# Side-chain variants of a nanobody against a Bradyrhizobium NepR domain protein

The site on this target, an anti-sigma factor NepR domain-containing protein from Bradyrhizobium, posed a mixed chemical problem. A binder had to cover exposed hydrophobic side chains on a helix while accommodating the charged groups and loop backbone around them.

Target sequence: MNQDDDHELEEMFVGEMTEGYLDGRKEDSPEPSANRSQSYCHGFANGRDDLAKSPRLPAFMLRILAELAIKEDVRKLRAGRLH

Starting nanobody (VHH): QWQLVESGGGLVQAGGSLRLSCTASGFTLGLYAVGWYRQTAGNEREWVAAILTPDIIGYADSVKGRFTISRDNAKNTVYLQMNSLKPEDTAVYYCAAFAIYNTGKTKRYDYWGQGTPVTVSS

Co-folded model of the target and the binder:
Amino acid sequence: MNQDDDHELEEMFVGEMTEGYLDGRKEDSPEPSANRSQSYCHGFANGRDDLAKSPRLPAFMLRILAELAIKEDVRKLRAGRLH
Amino acid sequence: QWQLVESGGGLVQAGGSLRLSCTASGFTLGLYAVGWYRQTAGNEREWVAAILTPDIIGYADSVKGRFTISRDNAKNTVYLQMNSLKPEDTAVYYCAAFAIYNTGKTKRYDYWGQGTPVTVSS
Repeated sequence: MNQDDDHELEEMFVGEMTEGYLDGRKEDSPEPSANRSQSYCHGFANGRDDLAKSPRLPAFMLRILAELAIKEDVRKLRAGRLH
Repeated sequence: QWQLVESGGGLVQAGGSLRLSCTASGFTLGLYAVGWYRQTAGNEREWVAAILTPDIIGYADSVKGRFTISRDNAKNTVYLQMNSLKPEDTAVYYCAAFAIYNTGKTKRYDYWGQGTPVTVSS
């Protein structure tokens, strides 16, 4: 994987984070299953915070956690493509 | 069992200092974002400070320059050093730990302590 591929992978996980957020805003959404990405799960938690109107951390720390989630998802995907 | 326990609160005169401790058992606290919060009667809980992994730190404006958050991974503990205390710092102080990564067992990814009371007399 090169640096251009990392950017595309990061965009994919931003999309999964958005999906998680939209699901987390829905009161009746199930909790994320074990096979959901870290990015999805972070987004879901943010959606739950917004539904409850109670953010769990200040915004700048939530942004750092989002970046860490995407980085971990990219790392895990790249590890699965390499031995 | 997973536990998060605050200690170090008490009665102190204005201008004094206290060090609060937040110790985890049953999990590695260094893998969690940790925040300190405080609450007075009749008010909502207020964020005070937080530390992420790696040691990225933030403070509420009301405590900047007076409070310092730190982490000792060997003791599985996060500290809040509170200097130049004012009567308006009187509150019950809570720590909380928030998972940075979900493992898929997402029944709950936050832990809260029971609180340690701090009283600052004039």

All structures and binding changes were computed predictions, and none was measured at the bench. Residues are numbered sequentially along each chain, without an antibody scheme.

In the starting model, the binder's CDR2 lay against target M61, I64 and L65, while CDR3 reached target residues including Q38, R56 and E72. Each candidate was made from the baseline, the best design up to that point, and compared with it.

1. L52M+G58I changed binder L52, which rested on target M61, I64 and L65, and binder G58, which grazed target F60 and M61. The candidate was predicted to bind more loosely than the baseline. The model could not place it reliably, and the effects of the two edits could not be separated.

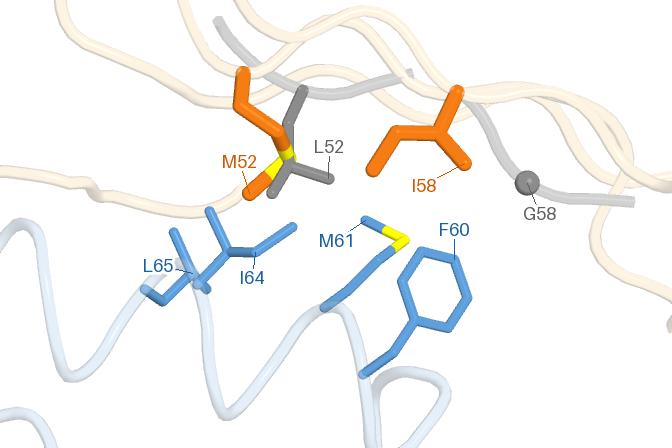
L52M+G58I beside target F60, M61, I64 and L65, with old side chains gray, new ones orange and target residues blue. In every panel, a dashed line is a polar contact in that particular model; the text goes by what most predictions agree on, which may be fewer bonds.

2. F98W+Y101S altered two CDR3 aromatics: F98, against target R56 and L57, and Y101, against target Q38 and E72. Predicted affinity was reduced. No dependable pose emerged to show whether the enlarged ring or the lost one mattered more.

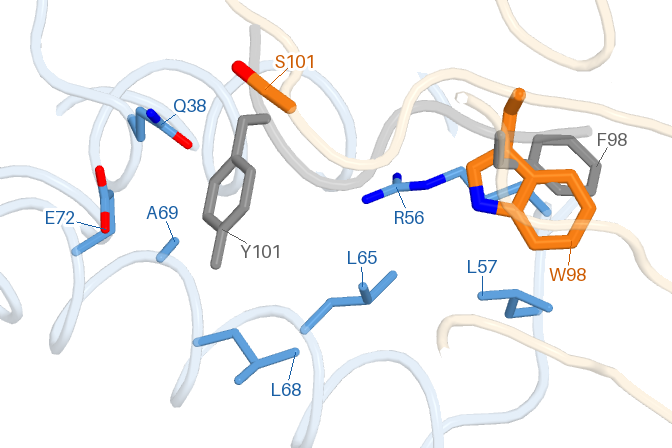
F98W+Y101S with target residues including Q38, R56, L57 and E72.

3. A50F replaced a CDR2 methyl group that sat against target M61. The edit was computed to lower affinity. The binding geometry was uncertain, but a phenyl ring may have been too large for the space alanine occupied.

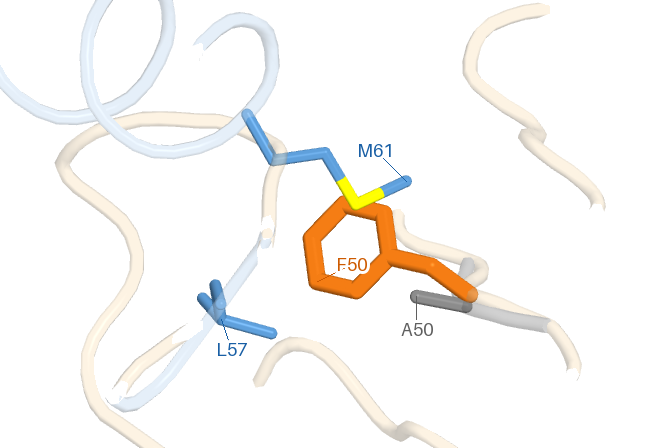
A50F laid onto the baseline pose, beside target L57 and M61.

4. Y101D put a carboxylate where the binder's tyrosine met target Q38 and E72. With it in place, predicted binding was weaker than for the baseline. Repulsion from target E72 was a plausible cause, though there was no trustworthy pose to check.

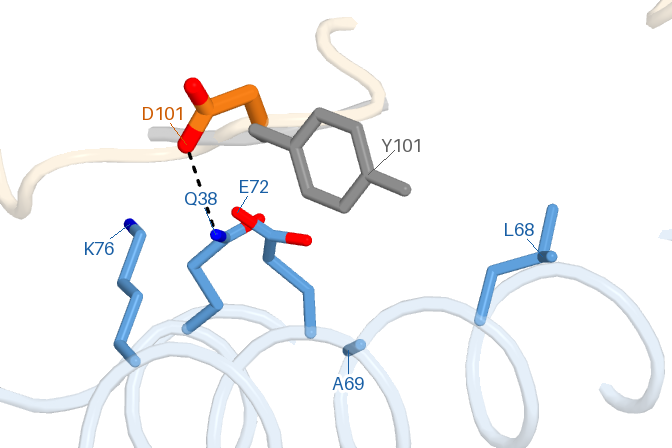
Y101D near target Q38, L68, A69, E72 and K76.

5. I100R+Y101V changed binder I100, which leaned on target L65, and the same tyrosine beside target Q38 and E72. In the prediction, it was probably indistinguishable from the baseline, and it was not kept. Binder R100 lay on target L68, binder V101 only brushed target Q38, and framework W47 picked up target M61. The gains may have offset the losses.

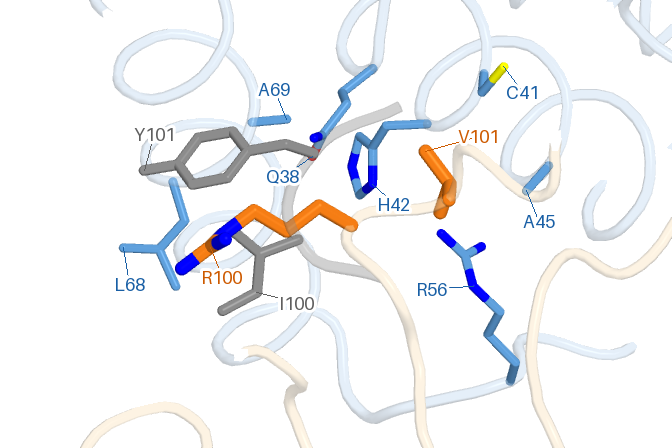
I100R+Y101V, with the old binder laid onto the new pose, near target residues including Q38, R56 and L68.

6. A50D introduced a charge at the binder alanine touching target M61. Predicted affinity fell sharply. The complex was poorly defined, but burying a carboxylate against methionine would be costly. Together with A50F, this suggested a position suited to something both small and nonpolar.

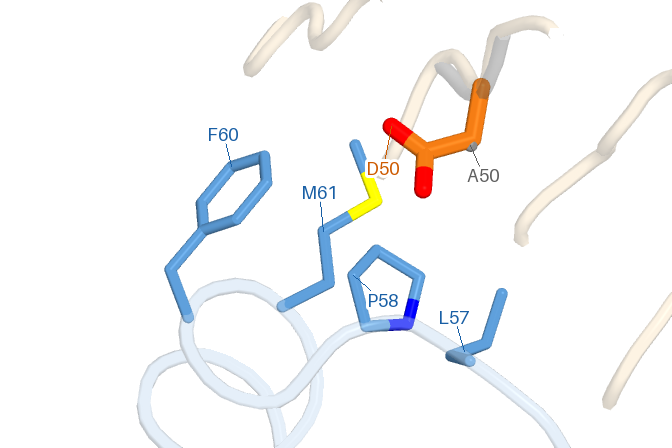
A50D laid onto the baseline pose, with target L57, P58, F60 and M61.

7. G58V+Y101E changed the binder glycine skimming target F60 and M61 and the tyrosine contacting target Q38 and E72. This candidate was expected to hold the target more loosely. It had no reliable pose, and either added bulk in CDR2 or an acid near target E72 could have contributed.

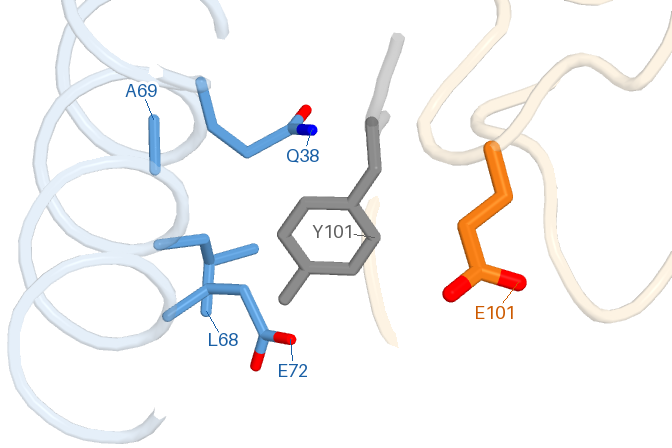
The Y101E edit laid onto the baseline pose, with target Q38, L68, A69 and E72.

8. Y101L exchanged the binder's phenol ring, against target Q38 and E72, for a branched aliphatic group. Predicted affinity improved greatly, and this became the baseline. Leucine kept both contacts, while binder I56 gained one with target M61. Leucine perhaps fitted the methylene groups of glutamine and glutamate better than tyrosine did, with more reach than valine or serine and no negative charge.

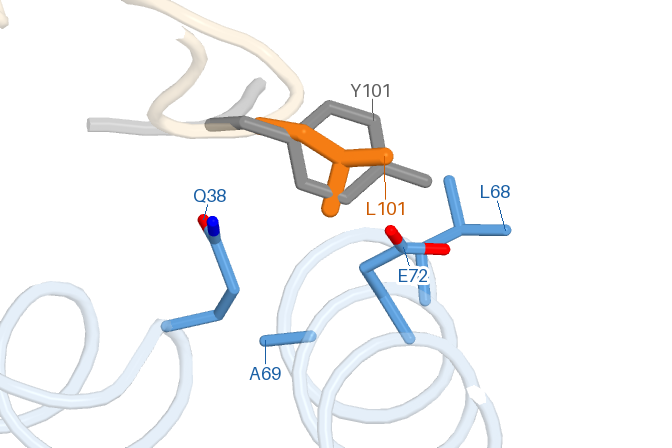
Y101L among target Q38, L68, A69 and E72.

9. I51Y enlarged a CDR2 residue that made only glancing contact with target M61. The edit was computed to lower affinity substantially. Tyrosine engaged that methionine no better, and binder L101 lost its packing against target Q38. A change so far away suggested an indirect effect on how the binder sat.

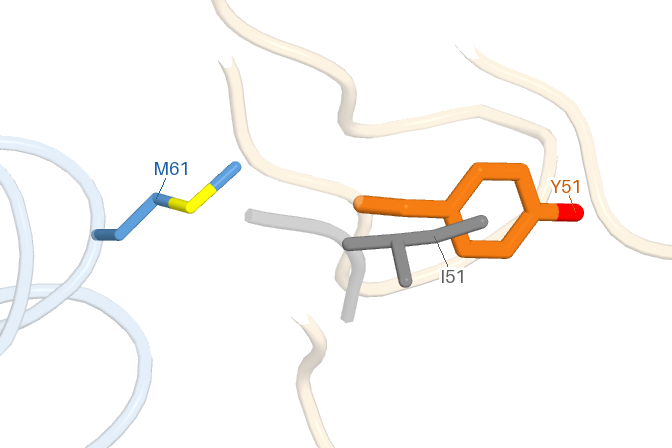
I51Y beside target M61.

10. G58M added a long side chain where the binder's glycine just reached target F60 and M61. Predicted binding was much weaker than for the baseline, and the model settled on no clear pose. Unlike the earlier pairs, this edit isolated the position, and all three results fitted the idea that there was little room there.

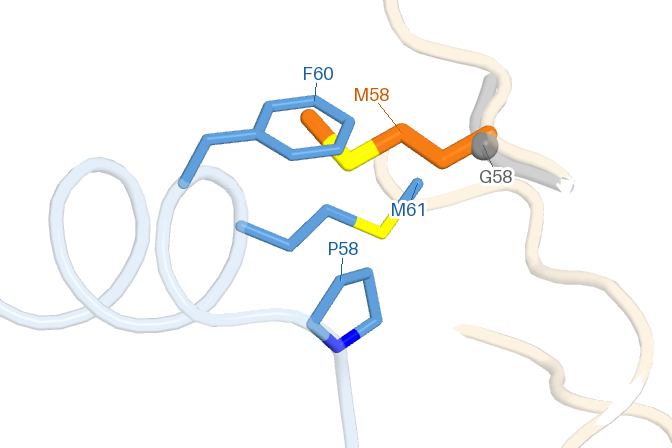
G58M laid onto the baseline pose, near target P58, F60 and M61.

11. L52F+Y109M changed the binder leucine spanning target M61, I64 and L65, along with binder Y109, which lay against target A45 and hydrogen-bonded to target R56. The prediction flagged it as probably far looser than the baseline. Without a credible pose, crowding at the helix and loss of the hydrogen bond both remained possible explanations.

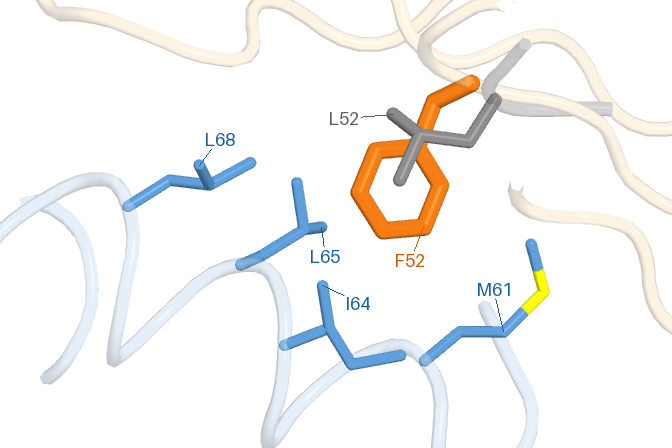
The L52F edit with target M61, I64, L65 and L68.

12. G104E replaced a CDR3 glycine that had no consistent contact with the target. Predicted affinity moved upward, and the edit joined Y101L in the baseline. Glutamate found no steady partner either, so the contacts did not explain the gain. Replacing glycine may have restrained the loop.

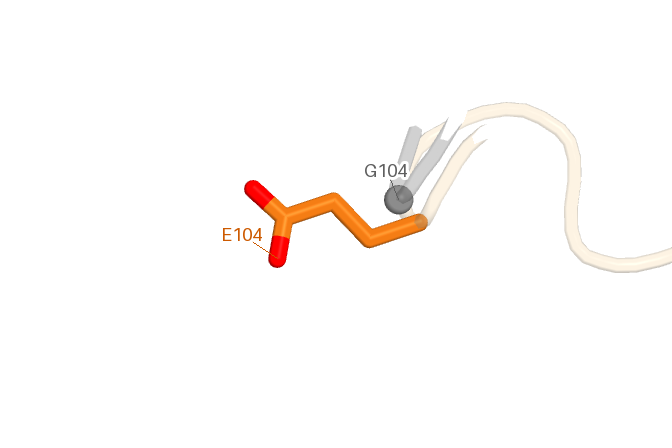
G104E, with no target residue close enough to be drawn.

13. L52V shortened the binder side chain lying across target M61, I64 and L65. The candidate was predicted to bind far more loosely. Valine scarcely reached target M61 and L65 and lost I64 altogether. Hydrophobicity alone seemed insufficient here, with leucine's length and shape probably providing the fit.

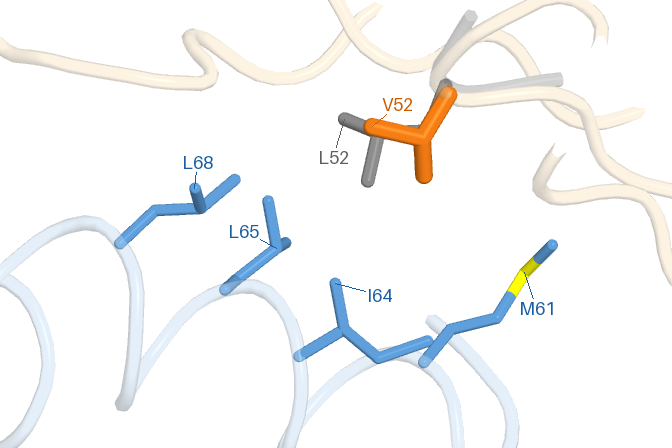
L52V with target M61, I64, L65 and L68.

14. N102R+D110S changed binder N102, which touched target C41 and hydrogen-bonded through its own backbone to target Q38, and binder D110, which had no stable target contact. Predicted affinity improved, and both edits entered the baseline. Arginine kept the backbone bond and gave up target C41, instead packing against target A34 and hydrogen-bonding to the backbone of target P32 and S33. Binder S110 remained unengaged. Guanidinium groups pair well with exposed carbonyls, which offered a plausible explanation, but neither edit was tested alone.

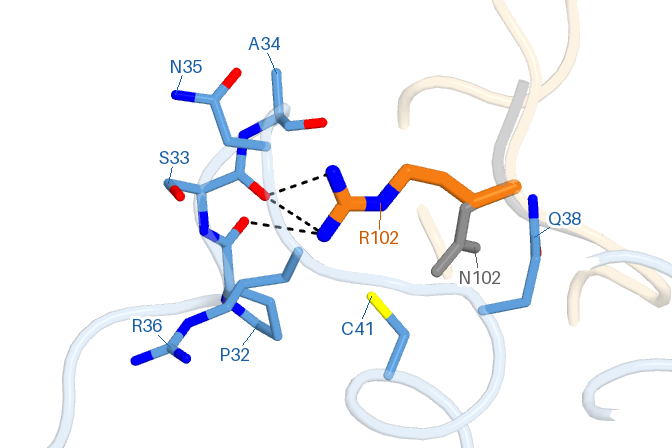
The N102R edit beside target P32 through R36, Q38 and C41.

15. F98G removed the binder ring that rested on target R56 and L57. The edit was computed to be affinity-lowering. Glycine hardly touched either residue, binder L52 and I56 both lost target I64, and binder Y109 lost its hydrogen bond to target R56. Binder A33 gained packing with target L57 and M61, and binder Y37 bonded to the backbone of target P55. The interface apparently shifted around the gap without making up for it.

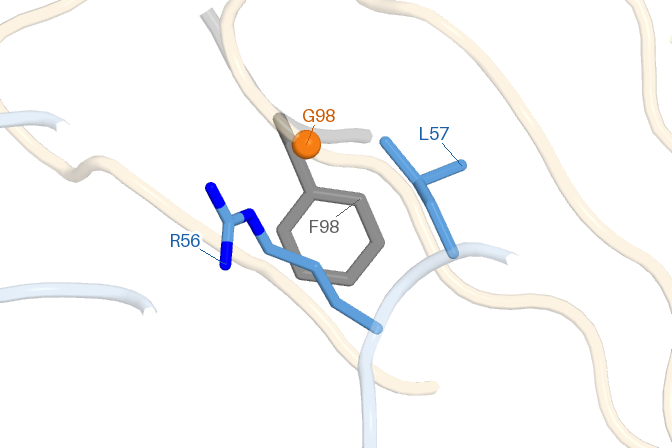
F98G beside target R56 and L57.

16. R102M+E104P changed the binder arginine engaging target P32, S33, A34 and Q38, and the nearby binder glutamate, which lacked a steady contact. Predicted binding was weaker than for the baseline. Methionine retained the backbone bond to target Q38 and touched target C41, but lost the other three partners, while proline made no lasting contact. The missing hydrogen bonds probably mattered, although proline could also have distorted CDR3.

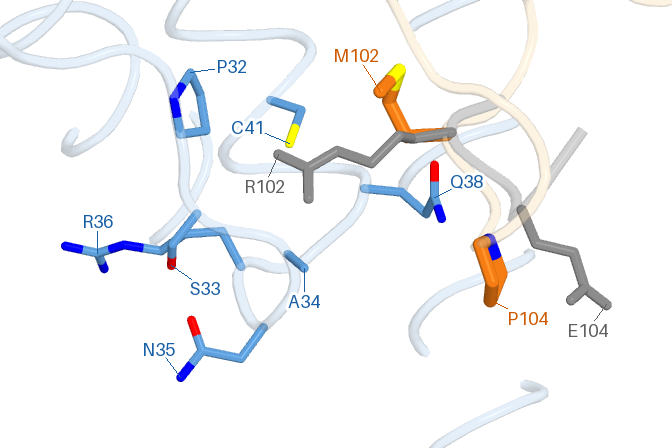
R102M+E104P with target P32 through R36, Q38 and C41.

The best design of the series was candidate 14, which carried Y101L+N102R+G104E+D110S. It was predicted to bind far better than the start, with a confidently modelled interface.

Final sequence: QWQLVESGGGLVQAGGSLRLSCTASGFTLGLYAVGWYRQTAGNEREWVAAILTPDIIGYADSVKGRFTISRDNAKNTVYLQMNSLKPEDTAVYYCAAFAILRTEKTKRYSYWGQGTPVTVSS

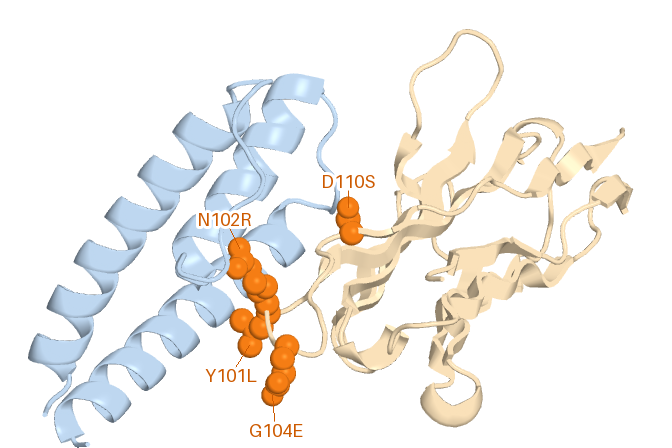
The final complex, with the target pale blue, the binder pale orange and the side chains changed by Y101L+N102R+G104E+D110S as orange spheres.

The predictions favored a closely fitted nonpolar surface over target M61, I64 and L65. On the binder, that meant a small alanine at 50, leucine at 52 and glycine at 58, alongside isoleucines at 56 and 100. The target loop from R56 to P58 was held by binder aromatics Y37, W47, F98 and Y109, although only F98 was tested on its own.

Elsewhere in CDR3, the predictions favored leucine at 101 against target Q38 and E72, and arginine at 102, introduced together with serine at 110, donating hydrogen bonds to the target's backbone. Glutamate was preferred to glycine at binder 104 for reasons the contacts left open. On the binder, the predictions argued against bulk at 50, 51 or 58, acids at 50 or 101, a shorter side chain at 52, and removal of the ring at 98.